# Side-chain swaps in a minibinder against a Stenotrophomonas CdiI immunity protein

The target is a CdiI immunity protein domain-containing protein from Stenotrophomonas, possibly a single domain of it: MLKVEIESLRFYSRFDEDAFFSRLSKTSGVVSVEGFLRTINVSVDPSAVDEDGMRELISLFQRYGIDMRQLRELETKEFSTWMRNRSAYWFKSMYPDP

The starting design is a minibinder of 92 residues: GKKIFKIEPIASEEYEDEDDPDVYSLAHSKLIVTFEGDLVVVKKLSTGVTFTYTLESFAKILRALIRIAKRYGKEDKVKLLKEVLEEAIKRQ

This is the structural model for those sequences.
């Protein structure tokens, strides 16, 4: 079980907040979503994340400005080719230089 | 012991720019607030998502919610929020 931490996320309307949590909770492999103070803790079962789920997490994190680097822990052999595409909008955020 | 409060949304208007976004979210949500020892478990009924706060952090939030409720003349809500704040302070 992977734990993802989302810090100090800001929502600009009630519908924005509802949309975020709905998208997150419906994503394959997301088991639970719980808050503590200003941190949103997401529990992810890596074996239950399919490609559509992985792409949804990436797009959701991009839209809300969430740290992409945590998603590297979900990279499998099957995902590596497209996840490591240097032309992808997420590449520099997810795989920054050391 | 365990203590539970049900709080109706405090505000339905657009929040002002100077309001804390976390406070804004809670002000517009129907809440179930449960005090369990030194923690406060808050369920937002619109999303079903639970947020846990320390007594100190939730007391700060409650003071901000009271300020908002007073700003809009919601005296019944001010009274309830003060009861919740008293519970948070009592457990500290």
């Amino acid at each position: 079980m992977l734990k993802v931490e989302i810090e100090s996320l800001r929502f600009y309307s009630r519908f924005d907040e509802d949309a975020f949590f709905s998208r997150l909770s419906k994503t394959s492999g997301v088991v639970s979503v719980e808050g503590f103070l200003r941190t949103i803790n997401v529990s992810v079962d890596p074996s239950a994340v399919d490609e559509d789920g992985m792409r949804e997490l990436i797009s959701l994190f991009q839209r809300y400005g969430i740290d992409m680097r945590q998603l590297r822990e979900l990279e499998t052999k099957e995902f590596s080719t497209w996840m490591r595409n240097r032309s992808a909008y997420w590449f520099k955020s997810m795989y920054p230089d050391p | 012991g365990k203590k539970i409060f049900k709080i109706e949304p405090i505000a339905s208007e657009e929040y002002e720019d100077e309001d804390d976004p976390d406070v804004y979210s809670l002000a517009h949500s129907k809440l179930i607030v449960t005090f369990e020892g030194d923690l406060v478990v808050v369920k937002k009924l619109s999303t079903g998502v639970t947020f846990t706060y320390t007594l100190e952090s939730f007391a700060k939030i409650l003071r901000a919610l009271i300020r908002i409720a007073k700003r809009y003349g919601k005296e019944d809500k001010v009274k309830l929020l003060k009861e919740v704040l008293e519970e948070a302070i009592k457990r500290q």

The site combines a target strand and the turn after it (Val33 to Ile40), a helix bearing Arg14, Glu17, Asp18 and Phe21, and a loop from Leu9 to Ser13. All structures and binding outcomes described here come from computation, not from measurement.

At the start, the binder's fourth strand pairs with the target, Thr50 and Thr52 making backbone hydrogen bonds to target Gly35, and Thr52 another to Leu37. Binder Thr47, Val49 and Phe51 gather around target Phe21. Salt bridges join binder Asp20 and Asp22 to target Arg38, and binder Lys44 to target Glu17. Every swap is in the binder, and each variant is built on and compared with the current lead, initially this design.

## Val49Leu

Val49Leu is a far poorer predicted binder. The valine in strand 4 rests against target Phe21, whereas the leucine variant cannot be placed reliably on the target. Leucine is longer and lacks the β-branching that suits strands, so it may fit this position badly.

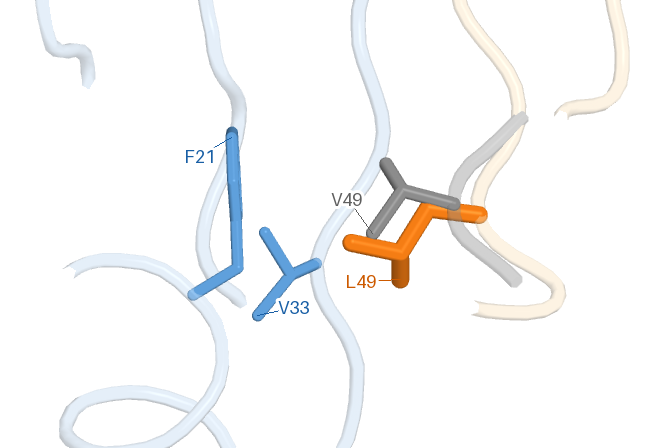
Val49Leu beside target Phe21 and Val33, with the old side chain gray, the new one orange and target residues blue. In every panel, a dashed line is a polar contact in that particular model; some don't hold up in repeat predictions, and the text doesn't count them.

## Leu26Pro

Leu26Pro leaves the prediction essentially unchanged and is not kept. Neither residue at this helix 1 position touches the target consistently, although binder Thr47 gains a contact with target Glu17. Proline usually strains a helix, but no cost is evident here.

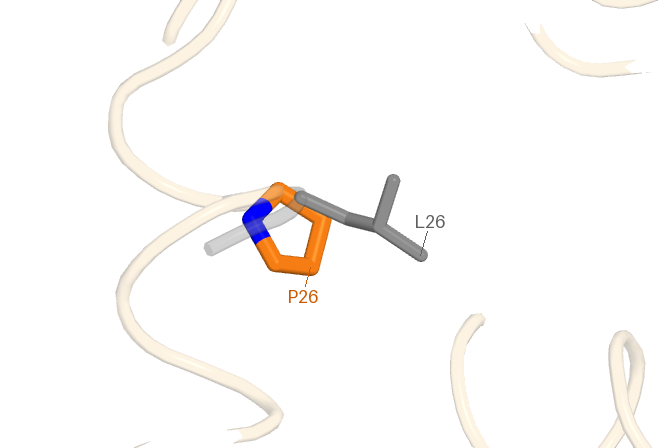
Leu26Pro, with no target residue near enough to be drawn.

## Tyr15Glu/Asp20Ala/Asp22Ala/Thr50Ile

This combination is computed to be strongly unfavorable, and no dependable binding arrangement emerges. The alanines remove both carboxylates that pair with target Arg38, isoleucine replaces a strand residue bonded to target Gly35, and glutamate replaces a loop tyrosine with no stable contact. The lost salt bridges are a plausible cause, but the four effects cannot be separated.

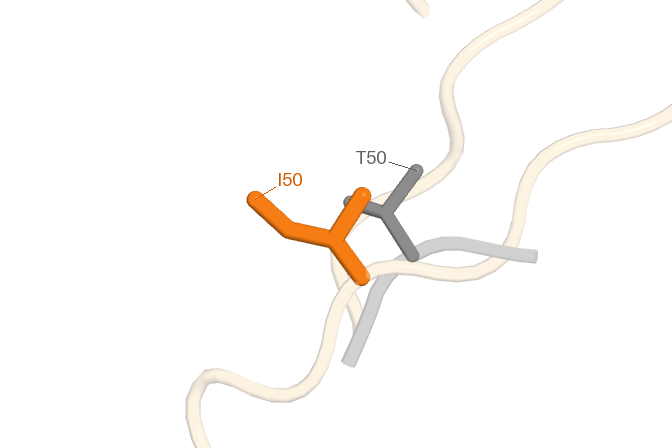
Thr50Ile, with no target residue within drawing distance.

## Ser46Tyr

Ser46Tyr is a better predicted binder and becomes the current lead. The loop serine only grazes target Asp18, while tyrosine reaches target Arg14, whose long side chain and flat, charged tip are natural partners for an aromatic ring. Binder Asp19 also gains a backbone hydrogen bond to target Arg10. These gains appear to outweigh two lost contacts, binder Thr47 with target Asp18 and binder Phe51 with target Phe21.

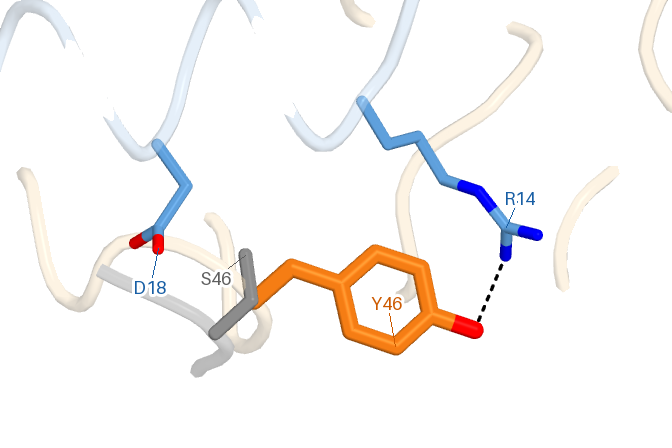
Ser46Tyr with target Arg14 and Asp18.

## Phe5Asp/Glu13Phe/Pro21Gln/Ser29Asn

The variant is superior by the score, and all four swaps are carried forward. In helix 1, Pro21 lies against target Arg10; glutamine keeps that contact, adds packing against target Phe11 and hydrogen-bonds to its backbone, which a proline side chain cannot do. Among the loop swaps, Glu13Phe gives up a salt bridge to target Arg14, Asn29 brushes target Glu17, and position 5 stays out of the interface.

Binder Tyr15 now packs against target Arg10 and Tyr12, and binder Tyr24 against target Ser13, while binder Asp22 and Thr47 release target Arg38 and Glu17, respectively. Fuller engagement of the target loop may explain the gain, though no single swap can be credited.

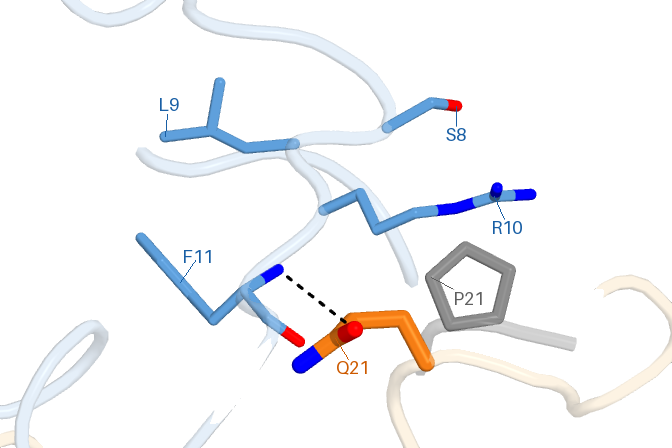
Pro21Gln with target Ser8, Leu9, Arg10 and Phe11.

## Tyr24Arg

Tyr24Arg gives a poorer predicted binder. The helix 1 tyrosine lies against target Tyr12 and Ser13 and hydrogen-bonds to the Tyr12 backbone. Arginine bonds to the backbone of target Phe11 instead, but brings its positive charge close to target Arg10. Binder Tyr15 also loses its hold on the target loop. Repulsion probably contributes, and the restored bridge from binder Asp22 to target Arg38 does not compensate.

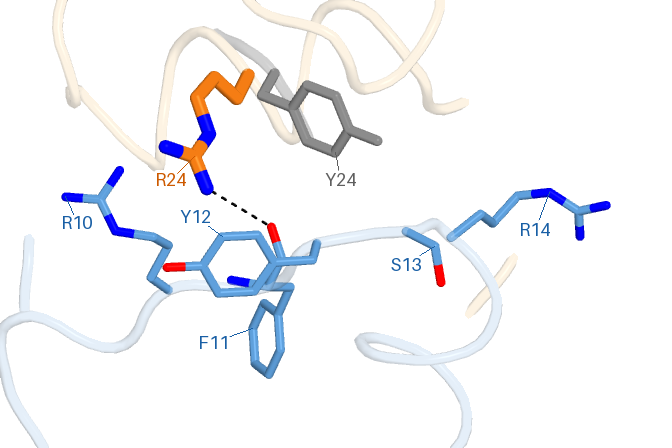
Tyr24Arg with target residues Arg10 through Arg14.

## Tyr15His/Gln21Tyr

This pair is inferior by the score. His15 keeps neither the tyrosine's hydrogen bond to target Arg10 nor its packing against Arg10 and Tyr12. Tyr21 still touches target Phe11, but exchanges the bond to that backbone for one to target Glu17 and leaves Arg10. Both swaps thin the contact with the target loop, and either could be responsible.

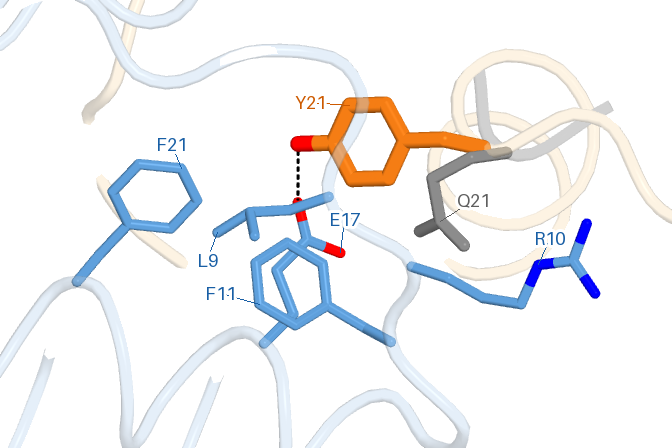
Gln21Tyr with target Leu9, Arg10, Phe11, Glu17 and Phe21.

## Asp20Trp/Tyr46Trp/Phe51Thr/Ser57Ile

Together these swaps are computed to be highly unfavorable. Trp20 touches target Arg38 but cannot form the aspartate's salt bridge. Thr51 contacts target Gly35 and Phe36 without reaching Phe21 and Ile40, both of which the phenylalanine touches in the current lead. Trp46 adds a hydrogen bond to target Asp18, and Ile57 in helix 2 settles against target Leu37, but these additions seem unable to replace a charge pair and a central aromatic ring.

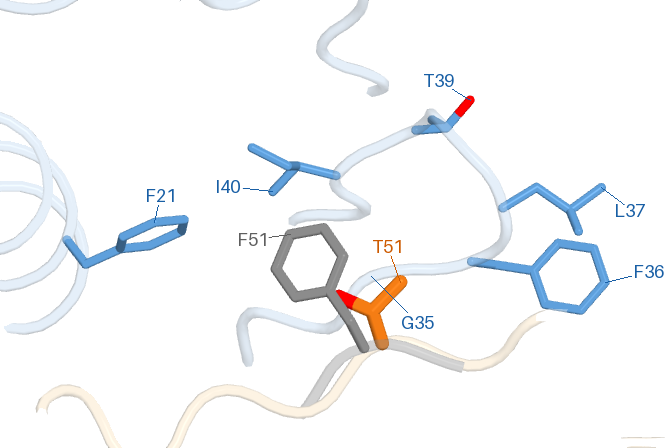
Phe51Thr with target Phe21, Gly35, Phe36 and Ile40 among the residues drawn.

## Tyr24Leu/Val41Lys

The prediction for Tyr24Leu/Val41Lys is about level with the current lead, which stays in place. Leucine gives up the tyrosine's contacts with target Tyr12 and Ser13, and binder Tyr15 parts from target Arg10. Position 41, in strand 3, has no lasting target contact with either side chain. The Tyr24 contacts therefore look dispensable.

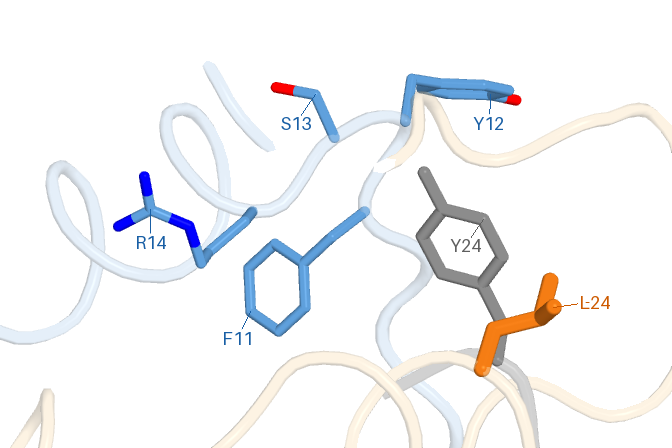
Tyr24Leu with target Phe11, Tyr12, Ser13 and Arg14.

## Asp17Leu/Lys44Ala/Phe51His/Thr52Ile

A much poorer predicted binder results from these four swaps. Ala44 abolishes the salt bridge from strand 3 to target Glu17, and the smaller, more polar His51 touches target Gly35 but loses Phe21 and Ile40. Ile52 preserves the strand pairing, as main-chain bonds allow, and Leu17 gains contacts with target Arg10 and Tyr12. Binder positions 44 and 51 are thus the likelier sources of the loss.

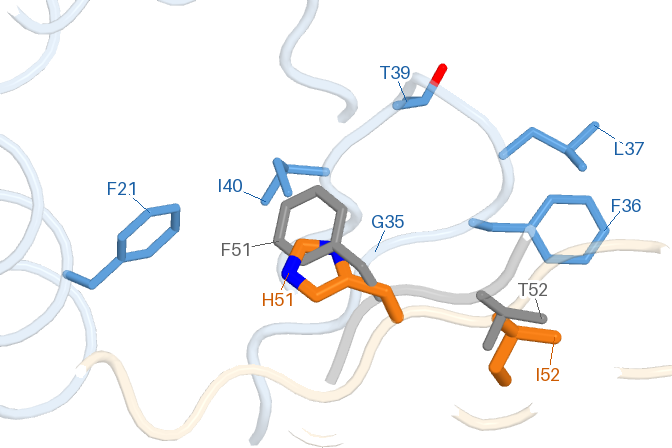
Phe51His/Thr52Ile near target Phe21, Gly35, Phe36, Leu37 and Ile40.

## Asp17Ser/Phe51Leu

Asp17Ser/Phe51Leu is far inferior by the score, and its position on the target is too uncertain for new contacts to be read. Binder Asp17, in a loop, only skims target Arg10, whereas Phe51 sits among target Phe21, Gly35 and Ile40, so suspicion falls mainly on the loss of the ring.

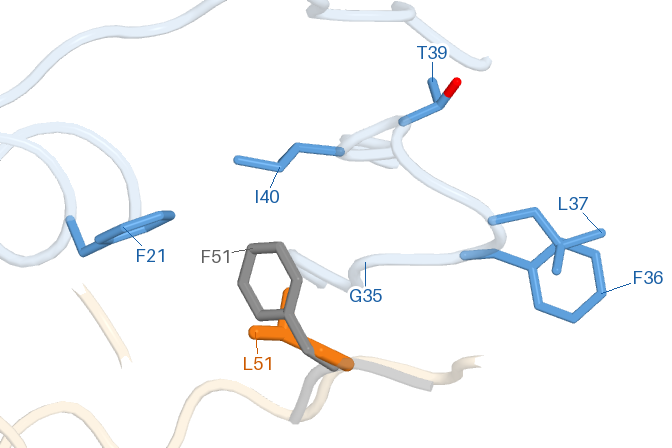
Phe51Leu from the double swap, with target Phe21, Gly35, Ile40 and their neighbors.

## Phe51Leu

Alone, Phe51Leu is also computed to be strongly unfavorable. Leucine retains only the contact with target Gly35, and binder Gln21 stops packing against target Phe11. This variant isolates position 51 and shows that hydrophobicity is not sufficient: spanning target Phe21 and Ile40 appears to take the reach and flat face of a phenyl ring.

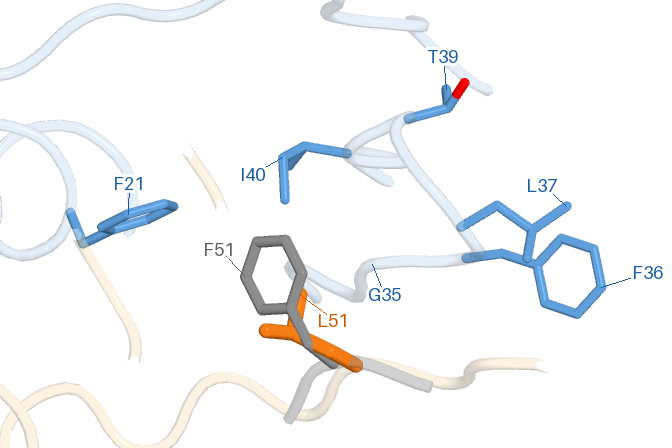
Phe51Leu with target Phe21, Gly35, Phe36, Leu37, Thr39 and Ile40.

## Tyr24Leu/Arg71Lys

Tyr24Leu/Arg71Lys is a better predicted binder and takes over as the current lead. Leu24 drops the contacts with target Tyr12 and Ser13 and only just meets Arg10, while position 71 in helix 2 remains out of contact. Binder His28 gains a hydrogen bond to target Glu17, and binder Tyr15 again leaves target Arg10. Since Tyr24Leu is neutral alongside Val41Lys, the partner swap may matter, but the contacts do not clearly explain the difference.

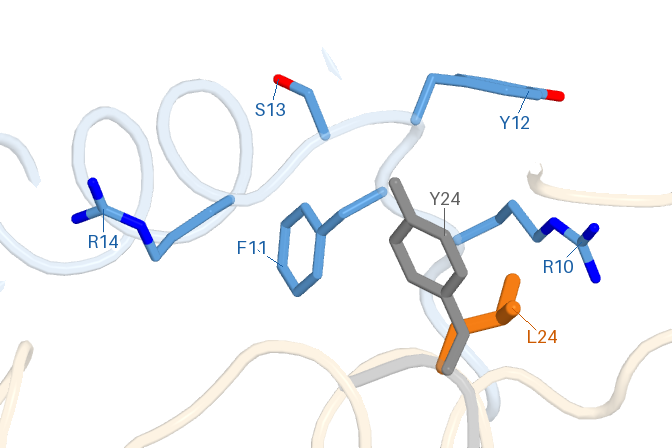
Tyr24Leu with target residues Arg10 through Arg14.

## Gln21Leu

Gln21Leu is computed to be unfavorable. Leucine lies against target Ser8 and Arg10, but leaves Phe11 and has no amide with which to bond to its backbone. Binder Asp19 and Val49 also lose their contacts with target Arg10 and Val33, respectively, although binder Asn29 gains a bond to target Glu17. The glutamine probably helps fix helix 1 against the target loop.

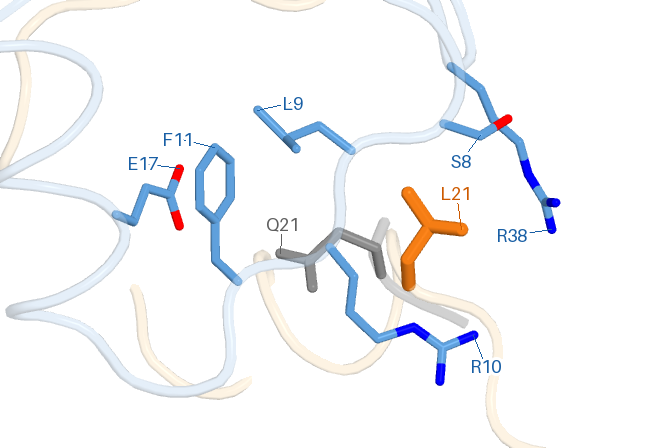
Gln21Leu with target Ser8 through Phe11, Glu17 and Arg38.

## Asp17Ser/Asp20Leu

By the score, this pair is inferior to the current lead. Binder position 17 stays at the fringe of target Arg10, but Leu20 forfeits the salt bridge to target Arg38. Binder Tyr15 makes new backbone bonds to the target loop, while binder Asp19 and His28 lose their hydrogen bonds. The missing bridge is the simplest explanation, although both swaps remove negative charge near target arginines.

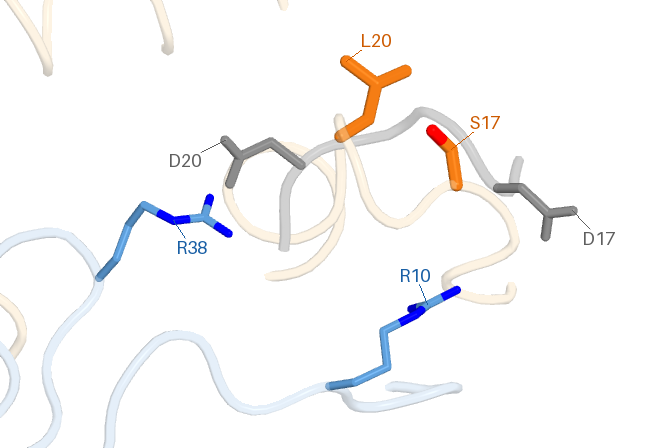
Asp17Ser/Asp20Leu with target Arg10 and Arg38.

## Gln21Arg/Val49Ala

Gln21Arg/Val49Ala is a far poorer predicted binder. Arg21 loses the bond to the backbone of target Phe11 and sets a positive charge beside target Arg10. Ala49 still touches target Phe21 but no longer reaches Val33. Binder Tyr15 and Asp19 also lose contacts with the target loop. Repulsion and reduced packing may both contribute.

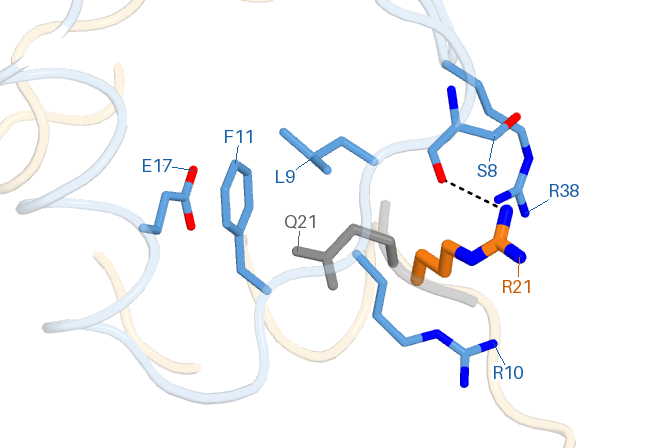
Gln21Arg with target Ser8 through Phe11, Glu17 and Arg38.

## Leu24Lys

The single swap Leu24Lys is computed to be very unfavorable. Where leucine hardly meets target Arg10, lysine places a like charge next to it. Binder Tyr15, Asp19 and Val49 lose their respective contacts with target Tyr12, Arg10 and Val33. Together with Tyr24Arg, this suggests that position 24 accepts neutral side chains but is penalized for positive ones.

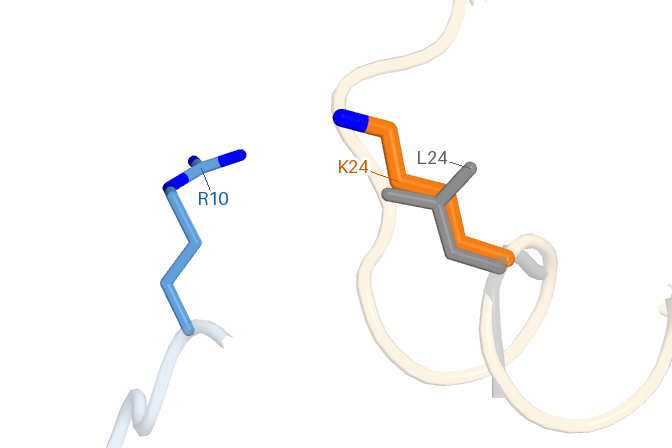
Leu24Lys with target Arg10.

## The final design and what the target favors

The best design is the Tyr24Leu/Arg71Lys variant, a far better predicted binder than the starting design, with a confidently modelled interface. In full it carries Phe5Asp/Glu13Phe/Pro21Gln/Tyr24Leu/Ser29Asn/Ser46Tyr/Arg71Lys.

Its sequence is: GKKIDKIEPIASFEYEDEDDQDVLSLAHNKLIVTFEGDLVVVKKLYTGVTFTYTLESFAKILRALIRIAKKYGKEDKVKLLKEVLEEAIKRQ

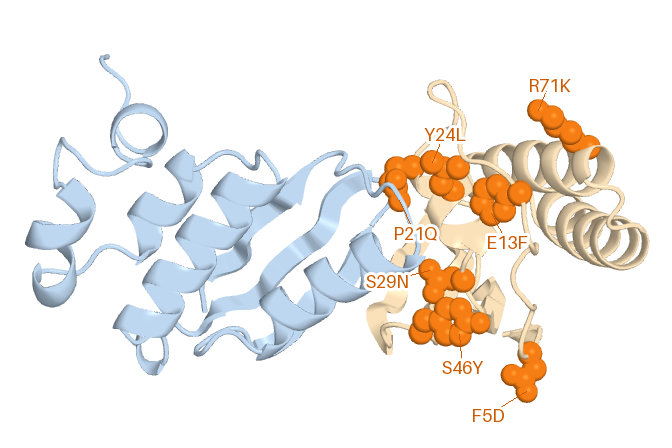
The final complex, with the target pale blue, the binder pale orange and side chains that differ from the start as orange spheres.

The predictions favor a binder strand that pairs with target Gly35 and Leu37 through the backbone of positions 50 and 52, supported by closely fitted hydrophobic side chains. Phenylalanine at 51 spans target Phe21 and Ile40, and valine at 49 meets target Phe21 and Val33. Even leucine at either position is strongly disfavored.

Around this core, the favored design matches the target's charges, with binder Asp20 facing target Arg38, and binder Lys44, Ser25 and His28 engaging target Glu17; the evidence for the two salt bridges comes only from combined swaps. Tyrosine at 46 lies against target Arg14, tyrosine at 15 against target Tyr12 and Ser13, and glutamine at 21 bonds to the backbone of target Phe11. The predictions argue against stripping the acidic binder loop of its charge and against positive side chains near target Arg10, most clearly at binder position 24 and probably also at 21.